# Mutating an antibody Fv against a Bacillales transcriptional regulator

The target was a transcriptional regulator from Bacillales: MNEFTGNQKAIHIFENLSPYFQGLGDPIRQQIIALLIDKESMNVTQIAEHIPMSRPTVSHHLKILRQAGLLTVQKKGTEMYYRLEFNDAISLMKQLVQFVEEECQY

The starting Fv (chains H: and L:, each numbered sequentially; target residues take no prefix) was: VH: QVQLVQSGAEVKKPGASVKVSCKASGYTLTFGLINWVRQAPGQGLEWMGDINLLNGETQYDKKFQGRVTMTRDTSISTAYMELSRLRSDDTAVYYCARELADEGYYGQFVVWGQGTTVTVSS VL: DIQMTQSPSFLSASVGDRVTITCRASQGIDDYLAWYQQKPEKAPKRLIYAADKLDSGVPSRFSGSGSGTEFTLTISSLQPEDFATYYCQQYADEYTTFGQGTKLEIK

Co-folded model of the target and the binder:
């Protein structure tokens, strides 16, 4: 019975992952992420050409993803360019997988 | 209940810098944006920029680019805004305001600090 | 840059009146618009988000409408505590902007 130690560790891992889960938990944002996987970066206009939403809606989802720490933004001239930033999310997801493999019976 | 508590009023001379702090009370600042908004006497609200508490990334309105620096220290739940090379028209109340990562609150200012009066005079 | 234009800049009305404040965006912002109330020497308080959704605890006499570029805030029956300055805010993209404000004075 390791409920106290395992429970506390699991809660901590989930709390740290929560922003990333909230950012990824929308079909439109998932499509935006998929577009960016093999790109250096894209601006709002380029992204909106591939997403069946208005430009203001795409821009708003990009802000949500940046706030969640899943994108970074760089201003180039008058345009904002967005790039995936998954390093911290990947590290935390690996910790979750490792925790499950080490502490849970399945 | 979440509150944002800002540092006290400042009087500065032209050319100086000011650093305003914004500390969360009753809530740990680990995620979301802190926005900075100023209001000159008798004027409207002016957004200055934001900082992402998760990773420290910032965005600044171009009017303030090069003069403003926003930082945070998550260990003490505090965000900072520093404005350099002050001018008399920087006299204003400076607010910090918080967005939350919730579907109804993205990009909006839910919790506001009480404001910090900065006076720039010769 | 998305510019937000409020009208009127000043409004004088009596208790019980219906008042309407308008806000126009220089380009489409869908429904990414919020309304704030600011009383003297206080920080702004959010009233409405997503153009027409009332914040928790806001009296039902307040309502918002509009989408795209034209938006309104309506107070159906003005109360003495509604004396304040009102701001719209667009939050459609990375840079947010406020309208210049509408000062509501009670006769």
């Amino acid at each position: 019975m390791n409920e106290f130690t395992g429970n506390q560790k699991a809660i901590h891992i989930f709390e740290n992952l929560s922003p990333y889960f909230q950012g990824l938990g929308d079909p439109i944002r998932q499509q935006i992420i998929a577009l960016l996987i093999d790109k250096e970066s894209m601006n709002v206009t380029q992204i909106a050409e591939h997403i069946p939403m208005s430009r203001p809606t795409v821009s708003h989802h990009l802000k949500i993803l940046r706030q969640a720490g899943l994108l970074t933004v760089q201003k180039k001239g008058t345009e904002m360019y967005y790039r995936l930033e998954f390093n911290d999310a990947i590290s935390l997801m690996k910790q979750l997988v490792q925790f499950v493999e080490e502490e849970c019976q399945y | 209940q979440v509150q944002l508590v800002q540092s006290g009023a400042e009087v500065k001379k032209p050319g100086a810098s000011v650093k305003v702090s914004c500390k969360a009370s009753g809530y740990t600042l680990t995620f979301g944006l802190i926005n900075w908004v100023r209001q000159a006497p008798g004027q409207g609200l002016e957004w200055m920029g934001d900082i992402n508490l998760l990773n420290g990334e910032t965005q600044y309105d171009k009017k303030f680019q090069g003069r403003v620096t926003m930082t945070r220290d998550t260990s003490i739940s505090t965000a900072y805004m520093e404005l350099s090379r002050l001018r008399s028209d920087d006299t204003a109340v400076y607010y910090c305001a918080r967005e939350l990562a919730d579907e109804g609150y993205y990009g909006q200012f839910v919790v506001w600090g009480q404001g910090t009066t900065v006076t720039v005079s010769s | 840059d998305i510019q937000m234009t409020q009208s009127p800049s000043f409004l004088s009305a009596s208790v019980g009146d219906r008042v309407t404040i308008t806000c126009r965006a220089s380009q489409g912002i869908d429904d990414y618009l919020a309304w704030y109330q600011q009383k003297p020497e206080k920080a702004p308080k959010r009233l409405i988000y997503a153009a027409d959704k009332l914040d928790s605890g806001v009296p039902s006499r307040f309502s918002g409408s509009g989408s795209g570029t034209e938006f309104t805030l309506t107070i159906s029956s003005l109360q003495p505590e509604d004396f304040a300055t009102y701001y719209c805010q667009q939050y459609a993209d990375e840079y947010t902007t406020f309208g210049q404000g509408t000062k509501l004075e009670i006769k």

All structures here, and every gain, loss or tie, were computational estimates rather than measurements.

## Trial 1: H:Phe31 to Tyr, H:Gly107 to Lys

Tyrosine went in place of H:Phe31, which rested on Pro19, and lysine in place of H:Gly107, which grazed Lys63. The predicted verdict was neutral for binding, so the starting design remained the current lead. H:Tyr31 still met Pro19, probably because it kept the aromatic ring, while H:Lys107 found no lasting partner.

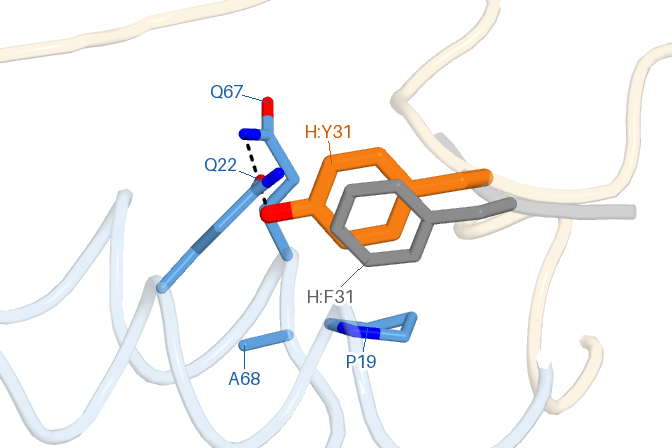
Tyrosine (orange) in place of H:Phe31 (gray), with target Pro19, Gln22, Gln67 and Ala68 (blue). Only one of the repeated predictions is pictured each time, with dashes for its possible hydrogen bonds; a bond that most other predictions lack is treated as absent in the text.

## Trial 2: H:Asp50 to Ser, H:Asn52 to Asp

Serine went in place of H:Asp50, which formed a salt bridge with Arg66, and aspartate in place of H:Asn52, which hydrogen-bonded to the backbone of Arg66 and Gln67. Together they sharply lowered predicted affinity and were discarded. The binder could not be placed reliably. Serine lacks the charge for the bridge, and aspartate cannot donate a hydrogen bond as asparagine can, so either could have been responsible.

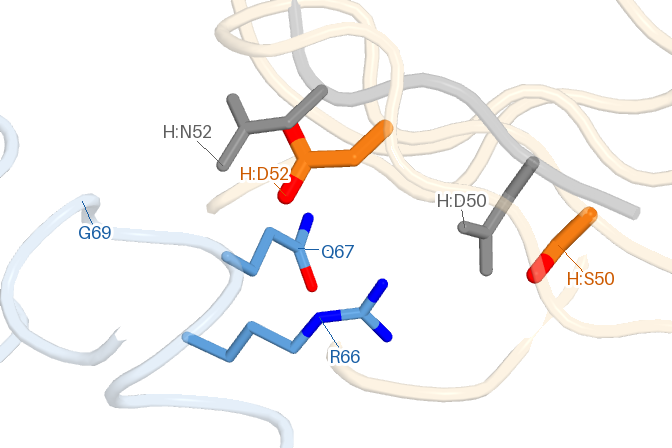
Serine in place of H:Asp50 and aspartate in place of H:Asn52, with Arg66, Gln67 and Gly69.

## Trial 3: H:Ala101 to Leu, L:Tyr32 to Gln

This trial put leucine in place of H:Ala101, which just reached Gln22, and glutamine in place of L:Tyr32, which lay against Thr57 and His60. The variant was dropped, as it was predicted to bind worse. Its binding geometry was uncertain, leaving the lost ring and the added bulk as possible causes.

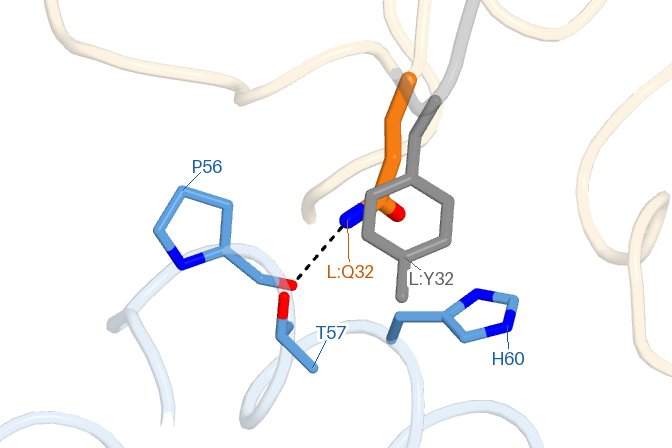
Glutamine in place of L:Tyr32, with Pro56, Thr57 and His60.

## Trial 4: H:Asn52 to Gln, H:Tyr106 to His

Glutamine went in place of H:Asn52, which bonded to the backbone of Arg66 and Gln67, and histidine in place of H:Tyr106, which leaned on Ile64 and Gln67. Predicted binding was on par with the current lead, which stayed. H:Gln52 preserved the hydrogen bonds, suggesting that a longer amide could do the same job. H:His106 retained the contact with Ile64.

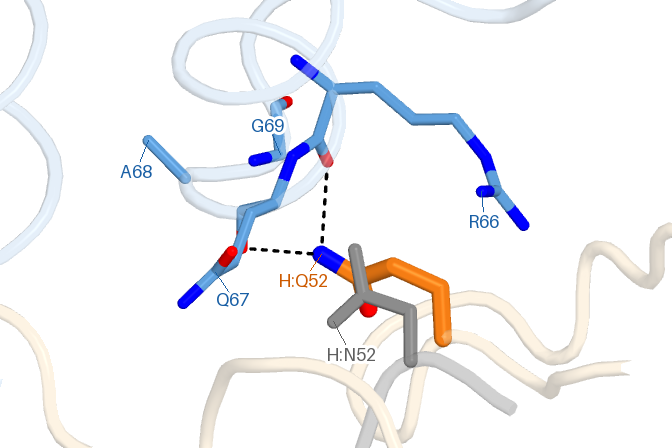
Glutamine in place of H:Asn52, with Arg66, Gln67, Ala68 and Gly69.

## Trial 5: H:Leu54 to Ala, H:Tyr106 to Met

Alanine went in place of H:Leu54, which touched Tyr20, and methionine in place of H:Tyr106, the ring against Ile64 and Gln67. The computed verdict was destabilizing for binding, and neither was kept. No dependable model of the complex emerged, though trimming a leucine or removing a ring could have cost nonpolar contact.

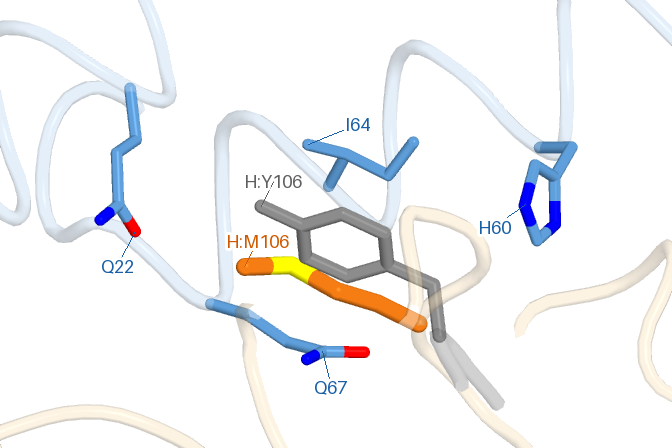
Methionine in place of H:Tyr106, with Gln22, His60, Ile64 and Gln67.

## Trial 6: H:Leu33 to Tyr, H:Asn52 to Val

This trial put tyrosine in place of H:Leu33, which contacted Gln67, and valine in place of H:Asn52, the amide bonded to the backbone of Arg66 and Gln67. The pair greatly raised predicted affinity, and the variant became the current lead.

H:Tyr33 lay against Lys63 and Gln67 and hydrogen-bonded to their backbone, while H:Val52 nestled against Arg66 and Gln67. Nearby, H:Leu54 gained contact with Pro19 and Ala68, although L:Tyr91 let go of His60. Tyrosine may have taken over the polar anchoring of this helix as valine supplied a compact nonpolar surface, but neither mutation was tested alone.

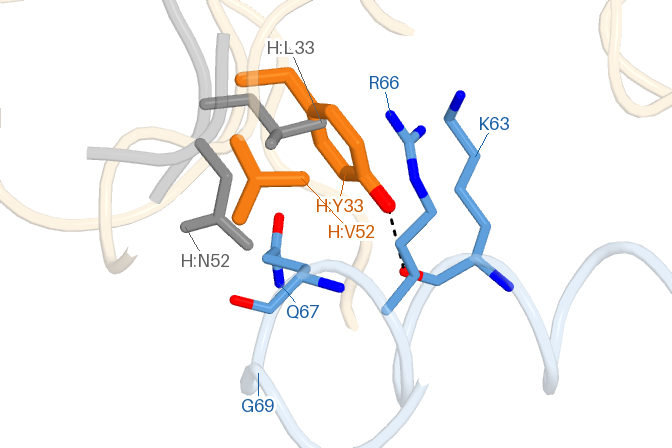
Tyrosine in place of H:Leu33 and valine in place of H:Asn52, with Lys63, Arg66, Gln67 and Gly69.

## Trial 7: H:Ala101 to Val, L:Tyr32 to Phe

Valine went in place of H:Ala101, which now touched Lys63 and Ile64 and bonded through its backbone to Gln67. Phenylalanine went in place of L:Tyr32, which covered Pro56, Thr57 and His60. The prediction showed no real gain or loss, so the current lead stood. Both positions kept their contacts, suggesting that the ring of L:Tyr32 mattered more than its hydroxyl.

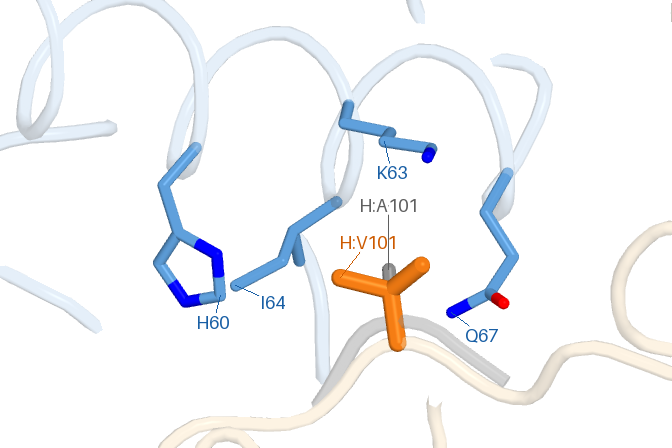
Valine in place of H:Ala101, with His60, Lys63, Ile64 and Gln67.

## Trial 8: H:Val52 to Ser, H:Glu99 to Asp

Serine went in place of H:Val52, which sat against Arg66 and Gln67, and aspartate in place of H:Glu99, which formed a salt bridge with Lys63. Modelled as a far poorer binder than the current lead, the variant was rejected. The binder shifted, neither new residue held a contact, and H:Tyr33 lost its bonds to the target backbone. Aspartate may have been too short for the bridge, and serine too small and polar to stand in for valine.

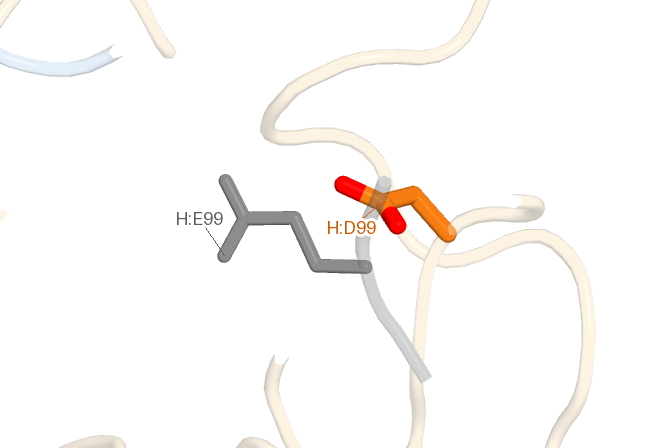
Aspartate in place of H:Glu99, with the earlier binder overlaid on the new pose.

## Trial 9: L:Gln27 to Glu, L:Ile29 to Val

This trial put glutamate in place of L:Gln27 and valine in place of L:Ile29, residues that only brushed Arg55 and Pro56, respectively. The predicted verdict was neutral, and neither was carried forward. L:Glu27 formed no stable pair with Arg55, and L:Val29 still skimmed Pro56, so both probably sat too far out to matter much.

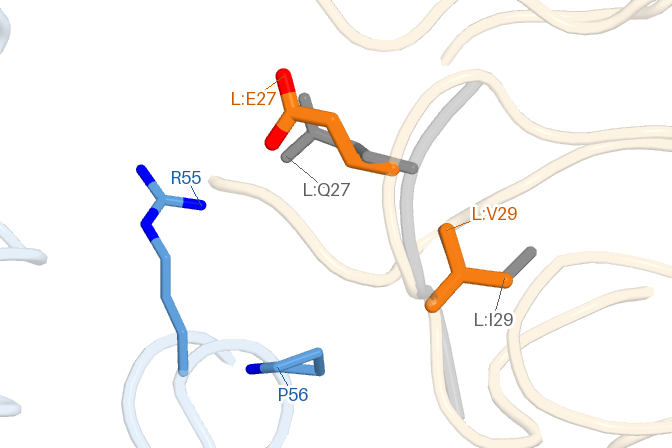
Glutamate in place of L:Gln27 and valine in place of L:Ile29, with Arg55 and Pro56.

## Trial 10: H:Glu57 to Asp, H:Ala101 to Val

Aspartate went in place of H:Glu57, which formed a salt bridge with Arg66, touched Thr72 and bonded to the backbone of Val73. Valine went in place of H:Ala101, which met Lys63, Ile64 and Gln67. These mutations raised predicted affinity, and both entered the current lead.

H:Asp57 kept its partners and added a hydrogen bond from its own backbone to Arg66, while H:Val101 fitted more closely against Gln67. The shorter acid may have drawn the loop nearer. Valine had brought no gain in trial 7, but it had a different companion there, so the credit could not be divided.

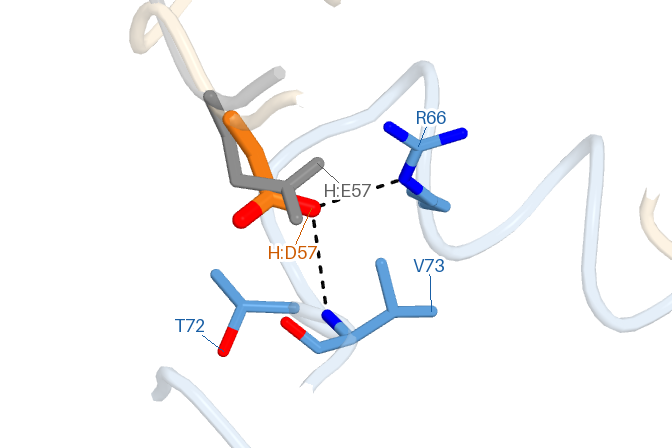
Aspartate in place of H:Glu57, with Arg66, Thr72 and Val73.

## Trial 11: H:Asp57 to Tyr, H:Val101 to Asn

Tyrosine went in place of H:Asp57, which engaged Arg66, Thr72 and Val73, and asparagine in place of H:Val101, which sat among Lys63, Ile64 and Gln67. The variant was dropped, with much weaker binding predicted. In a displaced complex, H:Tyr57 kept only Thr72 and H:Asn101 merely grazed Gln22. Losing a salt bridge and a nonpolar contact together plausibly loosened the hold on the helix.

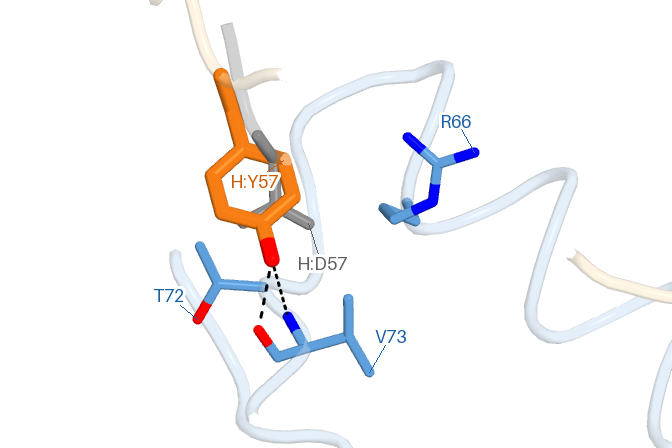
Tyrosine in place of H:Asp57, with Arg66, Thr72 and Val73.

## Trial 12: H:Val52 to Asp, H:Val101 to Gln

This trial put aspartate in place of H:Val52, which touched Arg66 and Gln67, and glutamine in place of H:Val101, which touched Lys63, Ile64 and Gln67. The result was predicted to be a far poorer binder than the current lead and was set aside. The binder moved, both new residues made only glancing contact, and H:Tyr33 lost Lys63. Polar groups are costly to pull out of water, and these apparently found no compensating partners.

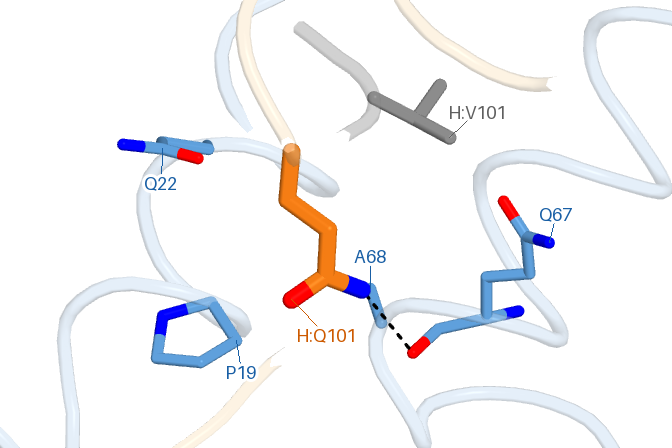
Glutamine in place of H:Val101, with the earlier binder overlaid on the new pose and Pro19, Gln22, Gln67 and Ala68 drawn.

## Trial 13: H:Gly32 to Asp, H:Tyr106 to Met

Aspartate went in place of H:Gly32, which scarcely reached Gln67, and methionine in place of H:Tyr106, which by now had no consistent target contact. The computed verdict was destabilizing for binding, and the current lead stayed. Neither new residue engaged the target, so the contacts did not explain the loss.

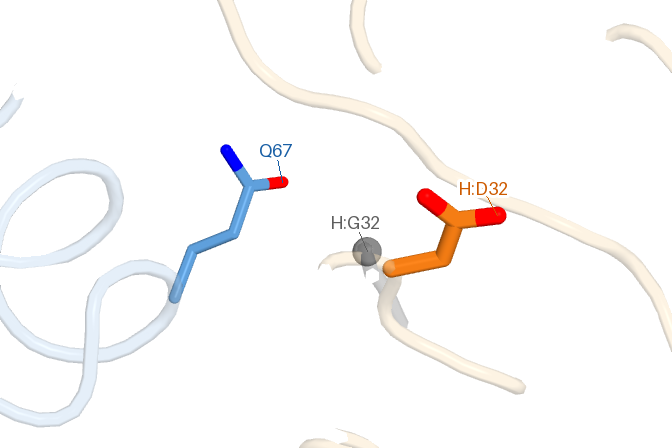
Aspartate in place of H:Gly32, with Gln67.

## Trial 14: H:Tyr105 to Leu, L:Ala92 to Ile

Leucine went in place of H:Tyr105, which brushed His60, and isoleucine in place of L:Ala92, which rested on Pro56. The pair lowered predicted affinity and was not kept. H:Leu105 had no regular partner, and L:Ile92 still met Pro56. L:Asp30 lost its bond to Ser54 and L:Tyr32 left Thr57, although L:Glu94 gained a salt bridge with Arg66. Either mutation might have nudged the light-chain loops.

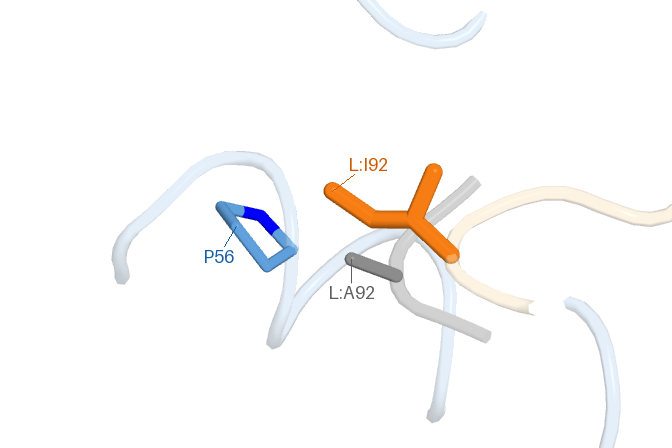
Isoleucine in place of L:Ala92, with Pro56.

## Trial 15: H:Val101 to Asn, H:Tyr105 to Thr

Asparagine went in place of H:Val101, which contacted Lys63, Ile64 and Gln67, and threonine in place of H:Tyr105, at the fringe of His60. The variant was dropped, as it was predicted to bind worse. H:Asn101 only skimmed Gln67, H:Thr105 held no contact, and H:Glu99 lost its salt bridge with Lys63. This again suggested a nonpolar preference at H:101, though removing H:Tyr105 could also have contributed.

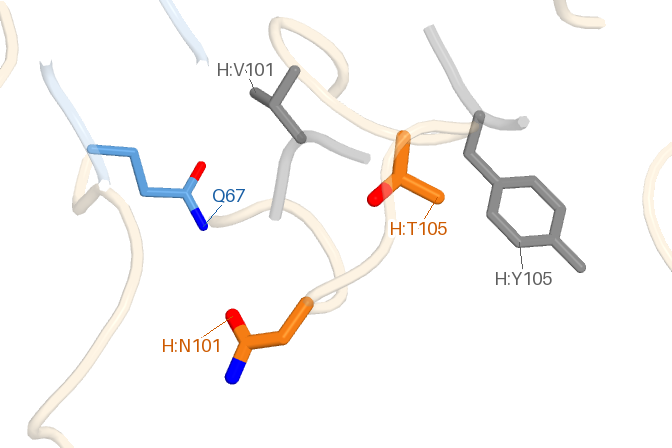
Asparagine in place of H:Val101 and threonine in place of H:Tyr105, with the earlier binder overlaid on the new pose and Gln67 drawn.

## The final design and what the predictions favored

The best design came from trial 10 and carried H:Tyr33, H:Val52, H:Asp57 and H:Val101. Its interface was modelled with confidence, and it was predicted to bind far better than the starting Fv.

Its sequence was: VH: QVQLVQSGAEVKKPGASVKVSCKASGYTLTFGYINWVRQAPGQGLEWMGDIVLLNGDTQYDKKFQGRVTMTRDTSISTAYMELSRLRSDDTAVYYCARELVDEGYYGQFVVWGQGTTVTVSS VL: DIQMTQSPSFLSASVGDRVTITCRASQGIDDYLAWYQQKPEKAPKRLIYAADKLDSGVPSRFSGSGSGTEFTLTISSLQPEDFATYYCQQYADEYTTFGQGTKLEIK

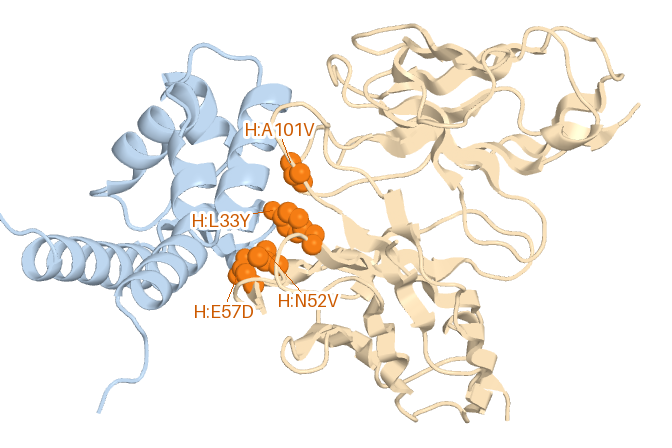
The final complex, with the target pale blue, the binder pale orange and the mutated side chains as orange spheres.

The predictions favored a close grip on the target helix around Lys63, Arg66 and Gln67. That meant a ring able to hydrogen-bond at H:33 and compact nonpolar side chains at H:52 and H:101. Acids matched the target's positive charges: H:Asp50 and H:Asp57 paired with Arg66, H:Glu99 with Lys63, and L:Asp93 and L:Glu94 with Arg55. On the flanks, either phenylalanine or tyrosine served at H:31 and L:32.

Because mutations came in pairs, the warnings applied to combinations. The predictions disfavored variants that removed the acid at H:50 or H:57, shortened H:Glu99, put aspartate or serine at H:52, or put an amide or the larger leucine at H:101. They also favored keeping the ring at L:32, the leucine at H:54, the small H:Gly32 and L:Ala92, and the rings at H:105 and H:106, even where direct contact with the target was slight.